Biochemist: A proline set within a helix marks this site on our target, a YCII-related domain protein from unclassified bacteria.

The target sequence is: MKKFIFFYFNSQLEKIRETVPSHIGYWNSHKFEYYKGGPFVDKTGGIIIFTADNTAQANKIISKDPFMIENLIAEYHLKEWI

The starting minibinder is: NNHESKKEKKKRLMKEFEKLLEQAKKNGVTEEDIFWMEDYAEKFKEKGDEEEAIKMMRKMIKIIKKLLN

Predicted structure:
Amino acid sequence: MKKFIFFYFNSQLEKIRETVPSHIGYWNSHKFEYYKGGPFVDKTGGIIIFTADNTAQANKIISKDPFMIENLIAEYHLKEWI
Amino acid sequence: NNHESKKEKKKRLMKEFEKLLEQAKKNGVTEEDIFWMEDYAEKFKEKGDEEEAIKMMRKMIKIIKKLLN
């Protein structure tokens, strides 16, 4: 298992808030070996660190995040981390 | 009054949510999730539409219970 950082900037903070329960439920429905994260202090985005077998799987995981599905992510980066 | 108004129900659900939030903090729920749960609660304390607030609080309560299960 490899660690990946999903580093994102959101738009539409009110819509983000409405989507939060689905977002939390989605990420926590996974049996990650490692799962941690936190928002930026200014609430403009956040970081989620999670485990996946490879980059293709990691991309698939983030693409199904309710924040992504609802088009609430203005910019994101996905990088493998140590 | 023996009937529970929507305002009273919102208040009761907020108390339940707050208890679950404290349990989540103690049981290793991520800082990101705790941040969003706290922000969610603050915004829905302020929400004027009681029925919508109740609906959204129930959705979050269900998620937290699942995390703690």

Structural biologist: That is target Pro21, which faces the binder's second and third helices. All the structures and outcomes here come from computation, not measurement.

Biochemist: Rate the first trial, F35Y in binder helix 2: helps, hurts, or neutral?

Structural biologist: Neutral, by prediction. Either ring rests against target Pro39 and Lys43, and the added hydroxyl finds no apparent partner. Phe35 stays.

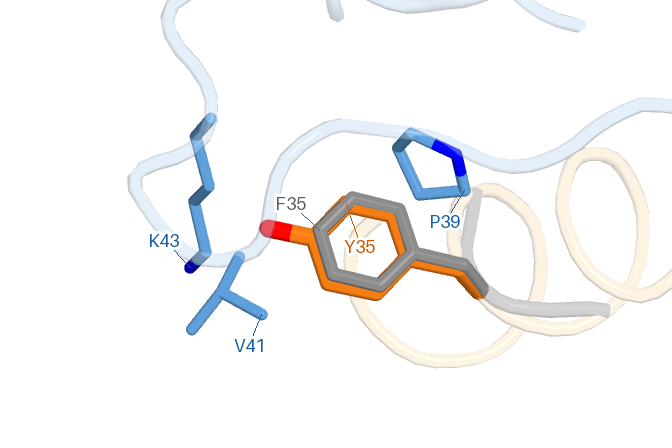
F35Y near target Pro39, Val41 and Lys43, with the old side chain gray, the new one orange and target residues blue. Dashes in these pictures mark polar contacts in a single prediction; a bond that most other predictions lack is treated as absent in the text.

Biochemist: Does D33H, in the same helix, enhance binding?

Structural biologist: No, it reduces predicted binding. Binder Asp33 touches target Ile24 and hydrogen-bonds to Asn28. Histidine may fit that polar contact poorly, but the variant cannot be placed reliably.

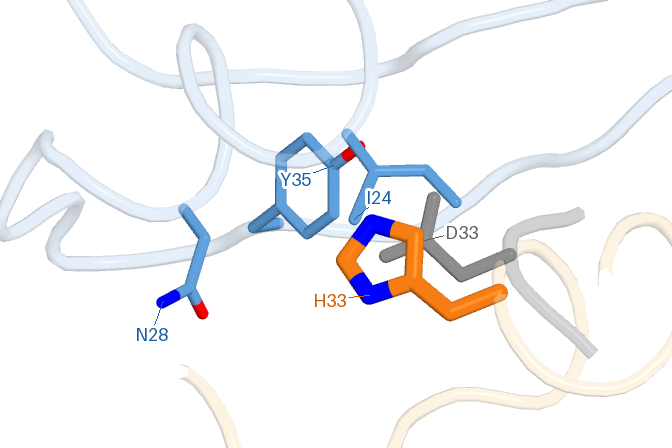
D33H with target Ile24, Asn28 and Tyr35.

Biochemist: With M37F, would you call the binder stronger or weaker?

Structural biologist: Weaker, as modelled. Met37, also in binder helix 2, lies against target Ile24. A rigid ring may fit less well than a flexible chain, though its position is uncertain.

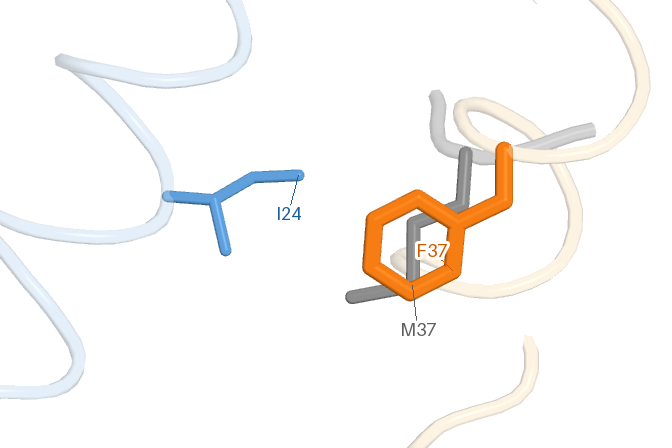
M37F beside target Ile24.

Biochemist: How do you rate K43A, farther along helix 2?

Structural biologist: It is predicted to help. Binder Lys43 presses against target Arg17, positive beside positive, while alanine only grazes it and probably relieves the repulsion. Meanwhile, binder Glu32 gains a salt bridge to target Lys36, giving up its backbone hydrogen bond to Gly37 and contact with Pro39 and Ile48. This becomes the best design so far.

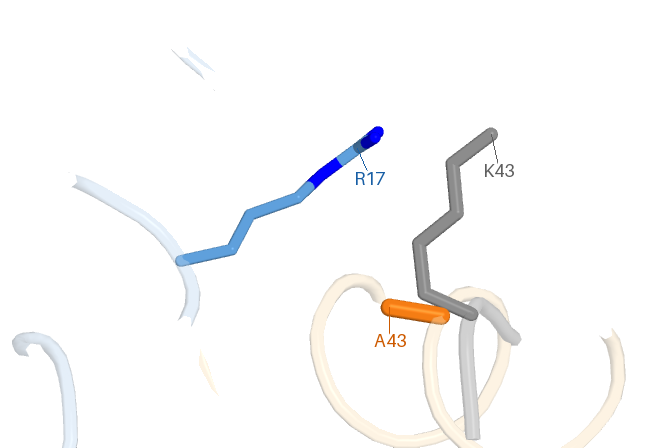
K43A beside target Arg17.

Biochemist: Does adding M37N enhance binding?

Structural biologist: No, predicted binding falls sharply. A short polar amide is presumably a poor substitute for methionine against the hydrophobic target Ile24, but there is no dependable pose to confirm that.

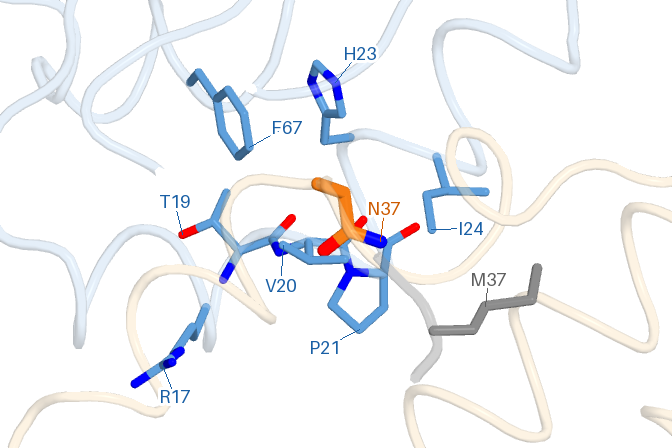
M37N laid onto the earlier design's pose, with target residues including Val20, Pro21 and Ile24.

Biochemist: Would E32Y, early in helix 2, make a stronger or weaker binder?

Structural biologist: Much stronger, in the prediction. Binder Glu32 pairs with target Lys36 and lies over Gly37 and Gly38. Tyrosine gives up the salt bridge, still covers the glycines, reaches target His23, Pro39 and Ile48, and hydrogen-bonds to Tyr8 and His23. Glycines leave a strand's backbone exposed, which likely suits a flat ring. Binder Asp33 also gains packing and a hydrogen bond with target Tyr35. The mutation is carried forward with K43A.

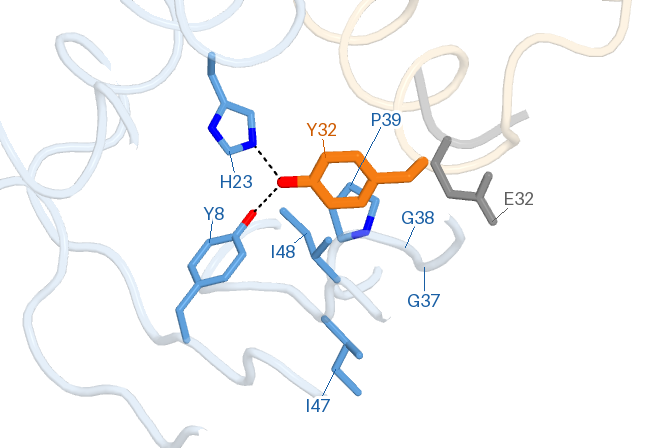
E32Y among target Tyr8, His23, Gly37, Gly38, Pro39, Ile47 and Ile48.

Biochemist: Rate Y32F: helps, hurts, or neutral?

Structural biologist: It hurts predicted binding badly. Without the hydroxyl, the bonds to target Tyr8 and His23 vanish, and the ring lies along target Tyr35 through Gly38. Binder Thr30 and Asp33 also lose hold of target Tyr35. The hydroxyl seems to anchor the ring.

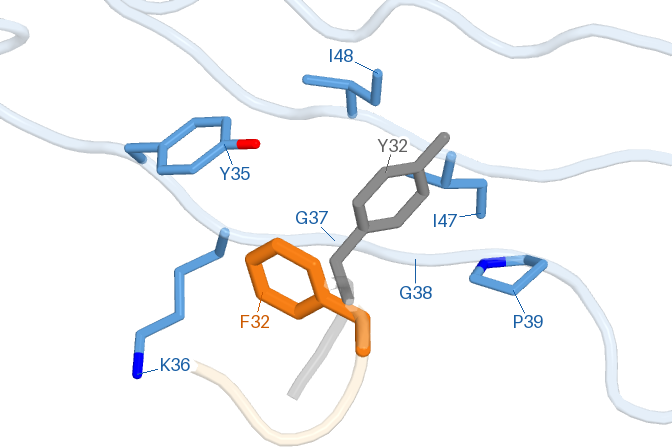
Y32F with target Tyr35, Lys36, Gly37, Gly38 and Pro39.

Biochemist: Does Y32H enhance binding?

Structural biologist: No, computed binding drops steeply. Histidine still touches target His23, the glycines and Ile48, and its backbone bonds to Gly37, but it loses Pro39 and tyrosine's hydrogen bonds. It is probably too short to make them, so binder Tyr32 stays.

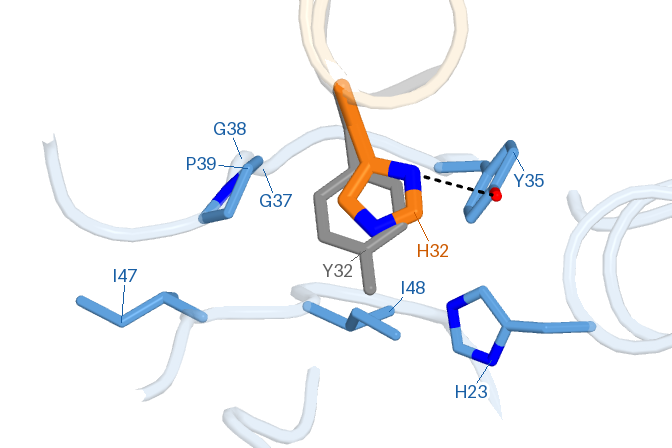
Y32H with target His23, Gly37, Gly38 and Ile48.

Biochemist: Would M60T, in helix 3, be stronger or weaker?

Structural biologist: Far weaker, as modelled. Binder Met60 spans target Pro21 and Ile24, whereas threonine reaches only Pro21, and binder Lys59 loses that proline. A short, beta-branched residue likely underfills the space and is less favorable in a helix.

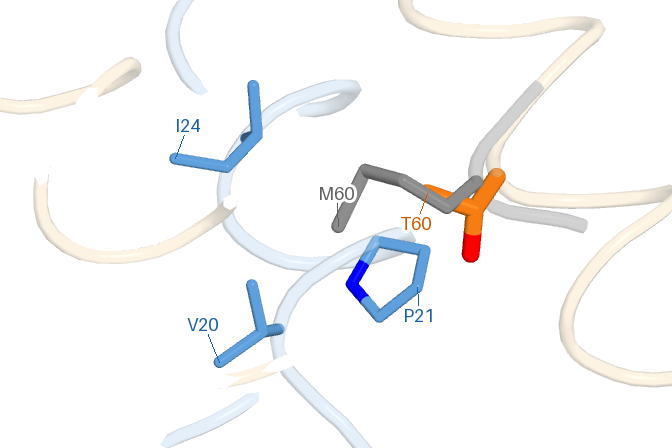
M60T with target Val20, Pro21 and Ile24.

Biochemist: How does M56S, a turn earlier, rate?

Structural biologist: Neutral, by prediction. Binder Met56 only brushes target Glu18, and serine makes no lasting contact, so there seems little to lose. The mutation is not kept.

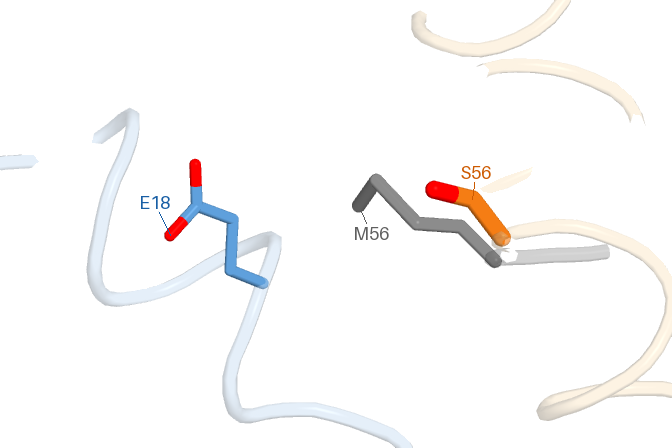
M56S near target Glu18.

Biochemist: Does M56Y enhance binding?

Structural biologist: Yes, it enhances predicted binding. Tyrosine settles against target Glu18, where methionine hardly reaches, so the broad ring plausibly adds useful contact area. It joins K43A and E32Y in the best design so far, but that is the later of a pair of trials on the same parent. Before it comes I63Y, on the design that still has Met56.

Biochemist: Taking that earlier trial, is I63Y in helix 3 stronger or weaker?

Structural biologist: Weaker, as computed. Binder Ile63 meets target Pro21, Ile24 and Gly25, while tyrosine trades Ile24 for Ser22. The ring may be too bulky where the helices approach, and it is not kept.

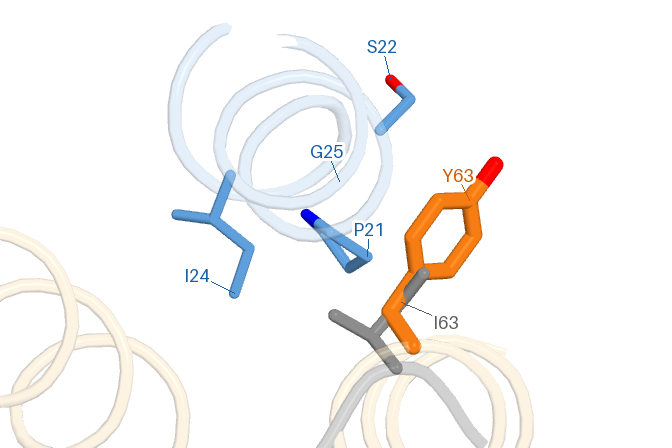
I63Y with target Pro21, Ser22, Ile24 and Gly25.

Biochemist: So which design goes forward after the M56Y trial?

Structural biologist: The one with E32Y/K43A/M56Y, which retains binder Ile63.

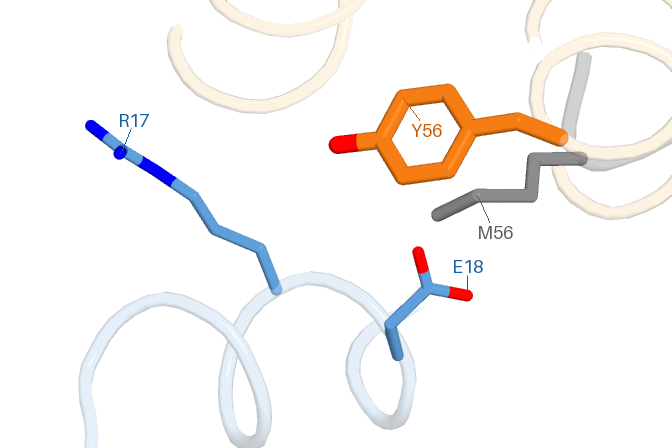
M56Y with target Arg17 and Glu18.

Biochemist: Rate I63A on that design: helps, hurts, or neutral?

Structural biologist: Neutral, in the prediction. Alanine keeps target Pro21 but loses Ile24 and Gly25, and binder Lys47 loses its salt bridge to target Glu18. Since this costs so little, tyrosine's problem here is more likely bulk than lost contact.

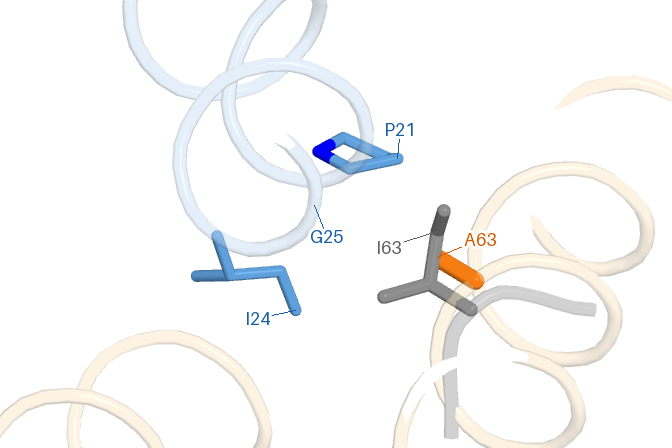
I63A with target Pro21, Ile24 and Gly25.

Biochemist: Does M37F enhance binding on this newer background?

Structural biologist: No, it greatly reduces predicted binding. Like methionine, the ring touches target Ile24, but its neighbors shift. Binder Met60 moves from target Ile24 to Val20, binder Ile63 leaves target Gly25, and binder Lys47 loses its salt bridge. New contacts from binder Thr30 to target Tyr35 and binder Trp36 to target Phe67 do not compensate. Crowding is a plausible cause.

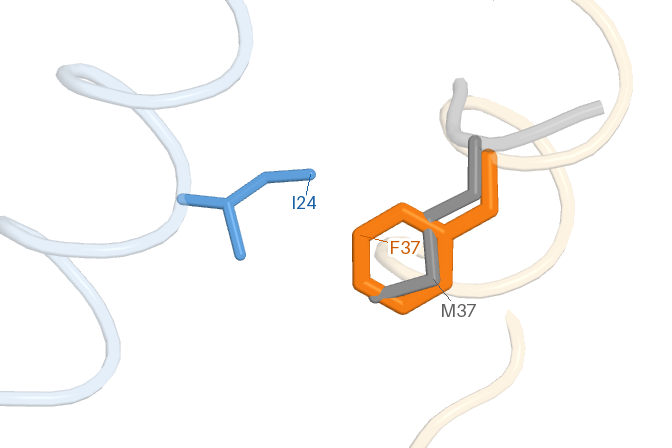
M37F next to target Ile24.

Biochemist: If I63V were made, would the binder be stronger or weaker?

Structural biologist: Neither; predicted binding is comparable. The smaller valine gives up target Gly25 but holds Pro21 and Ile24, which appears sufficient.

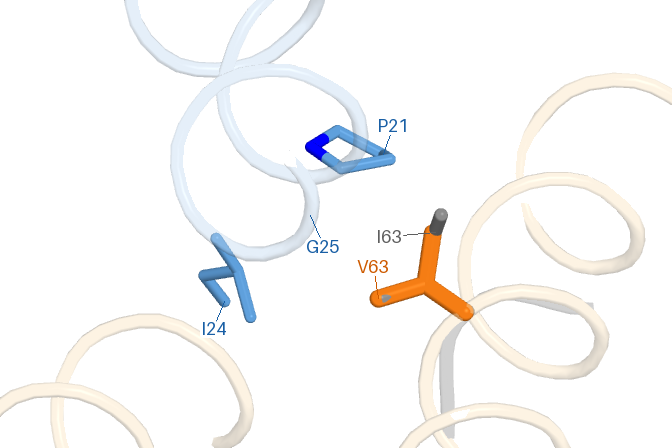
I63V with target Pro21, Ile24 and Gly25.

Biochemist: And how do you rate I63M?

Structural biologist: Neutral, as computed, so isoleucine stays. Methionine keeps target Pro21 and Ile24 and loses Gly25. Binder Met60 also lets go of target Ile24, suggesting that this loss alone does not explain M60T or M37F.

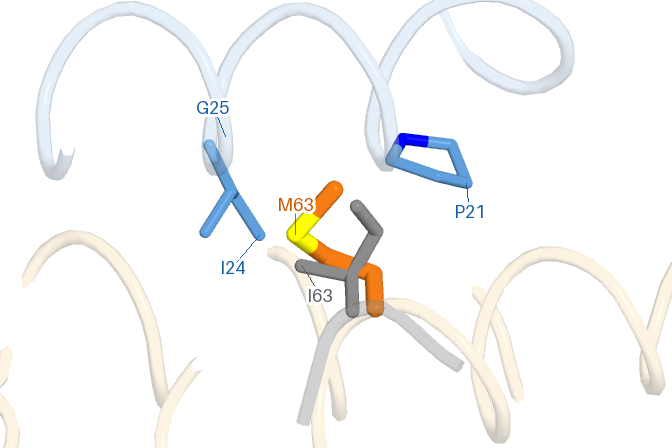
I63M with target Pro21, Ile24 and Gly25.

Biochemist: Which design is best overall?

Structural biologist: E32Y/K43A/M56Y, which has a confidently modelled interface and is predicted to bind far better than the start.

Its sequence is: NNHESKKEKKKRLMKEFEKLLEQAKKNGVTEYDIFWMEDYAEAFKEKGDEEEAIKYMRKMIKIIKKLLN

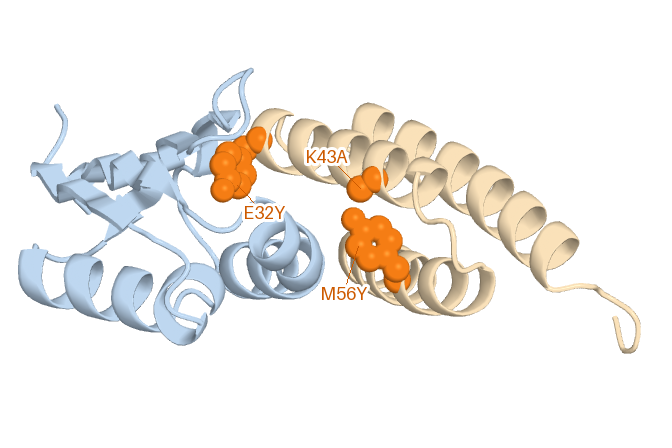
The final complex, with the target pale blue, the binder pale orange and the side chains of E32Y/K43A/M56Y as orange spheres.

Biochemist: What does this target want from a binder?

Structural biologist: The predictions favor tyrosine at binder position 32, with its ring over the target's glycines and its hydroxyl reaching Tyr8 and His23. They favor flexible, hydrophobic methionines at binder positions 37 and 60 around target Ile24, and aspartate at 33 facing target Asn28 and Tyr35. A small neutral residue suits binder position 43 beside target Arg17, and tyrosine suits 56 against target Glu18. Binder Trp36 and Tyr40 add packing and Asp39 adds salt bridges, though no trial tests them.

Binder position 35 accepts phenylalanine or tyrosine, and 63 accepts several nonaromatic hydrophobic residues. The predictions argue against phenylalanine or histidine at 32, histidine at 33, phenylalanine or asparagine at 37, lysine at 43, threonine at 60 and tyrosine at 63.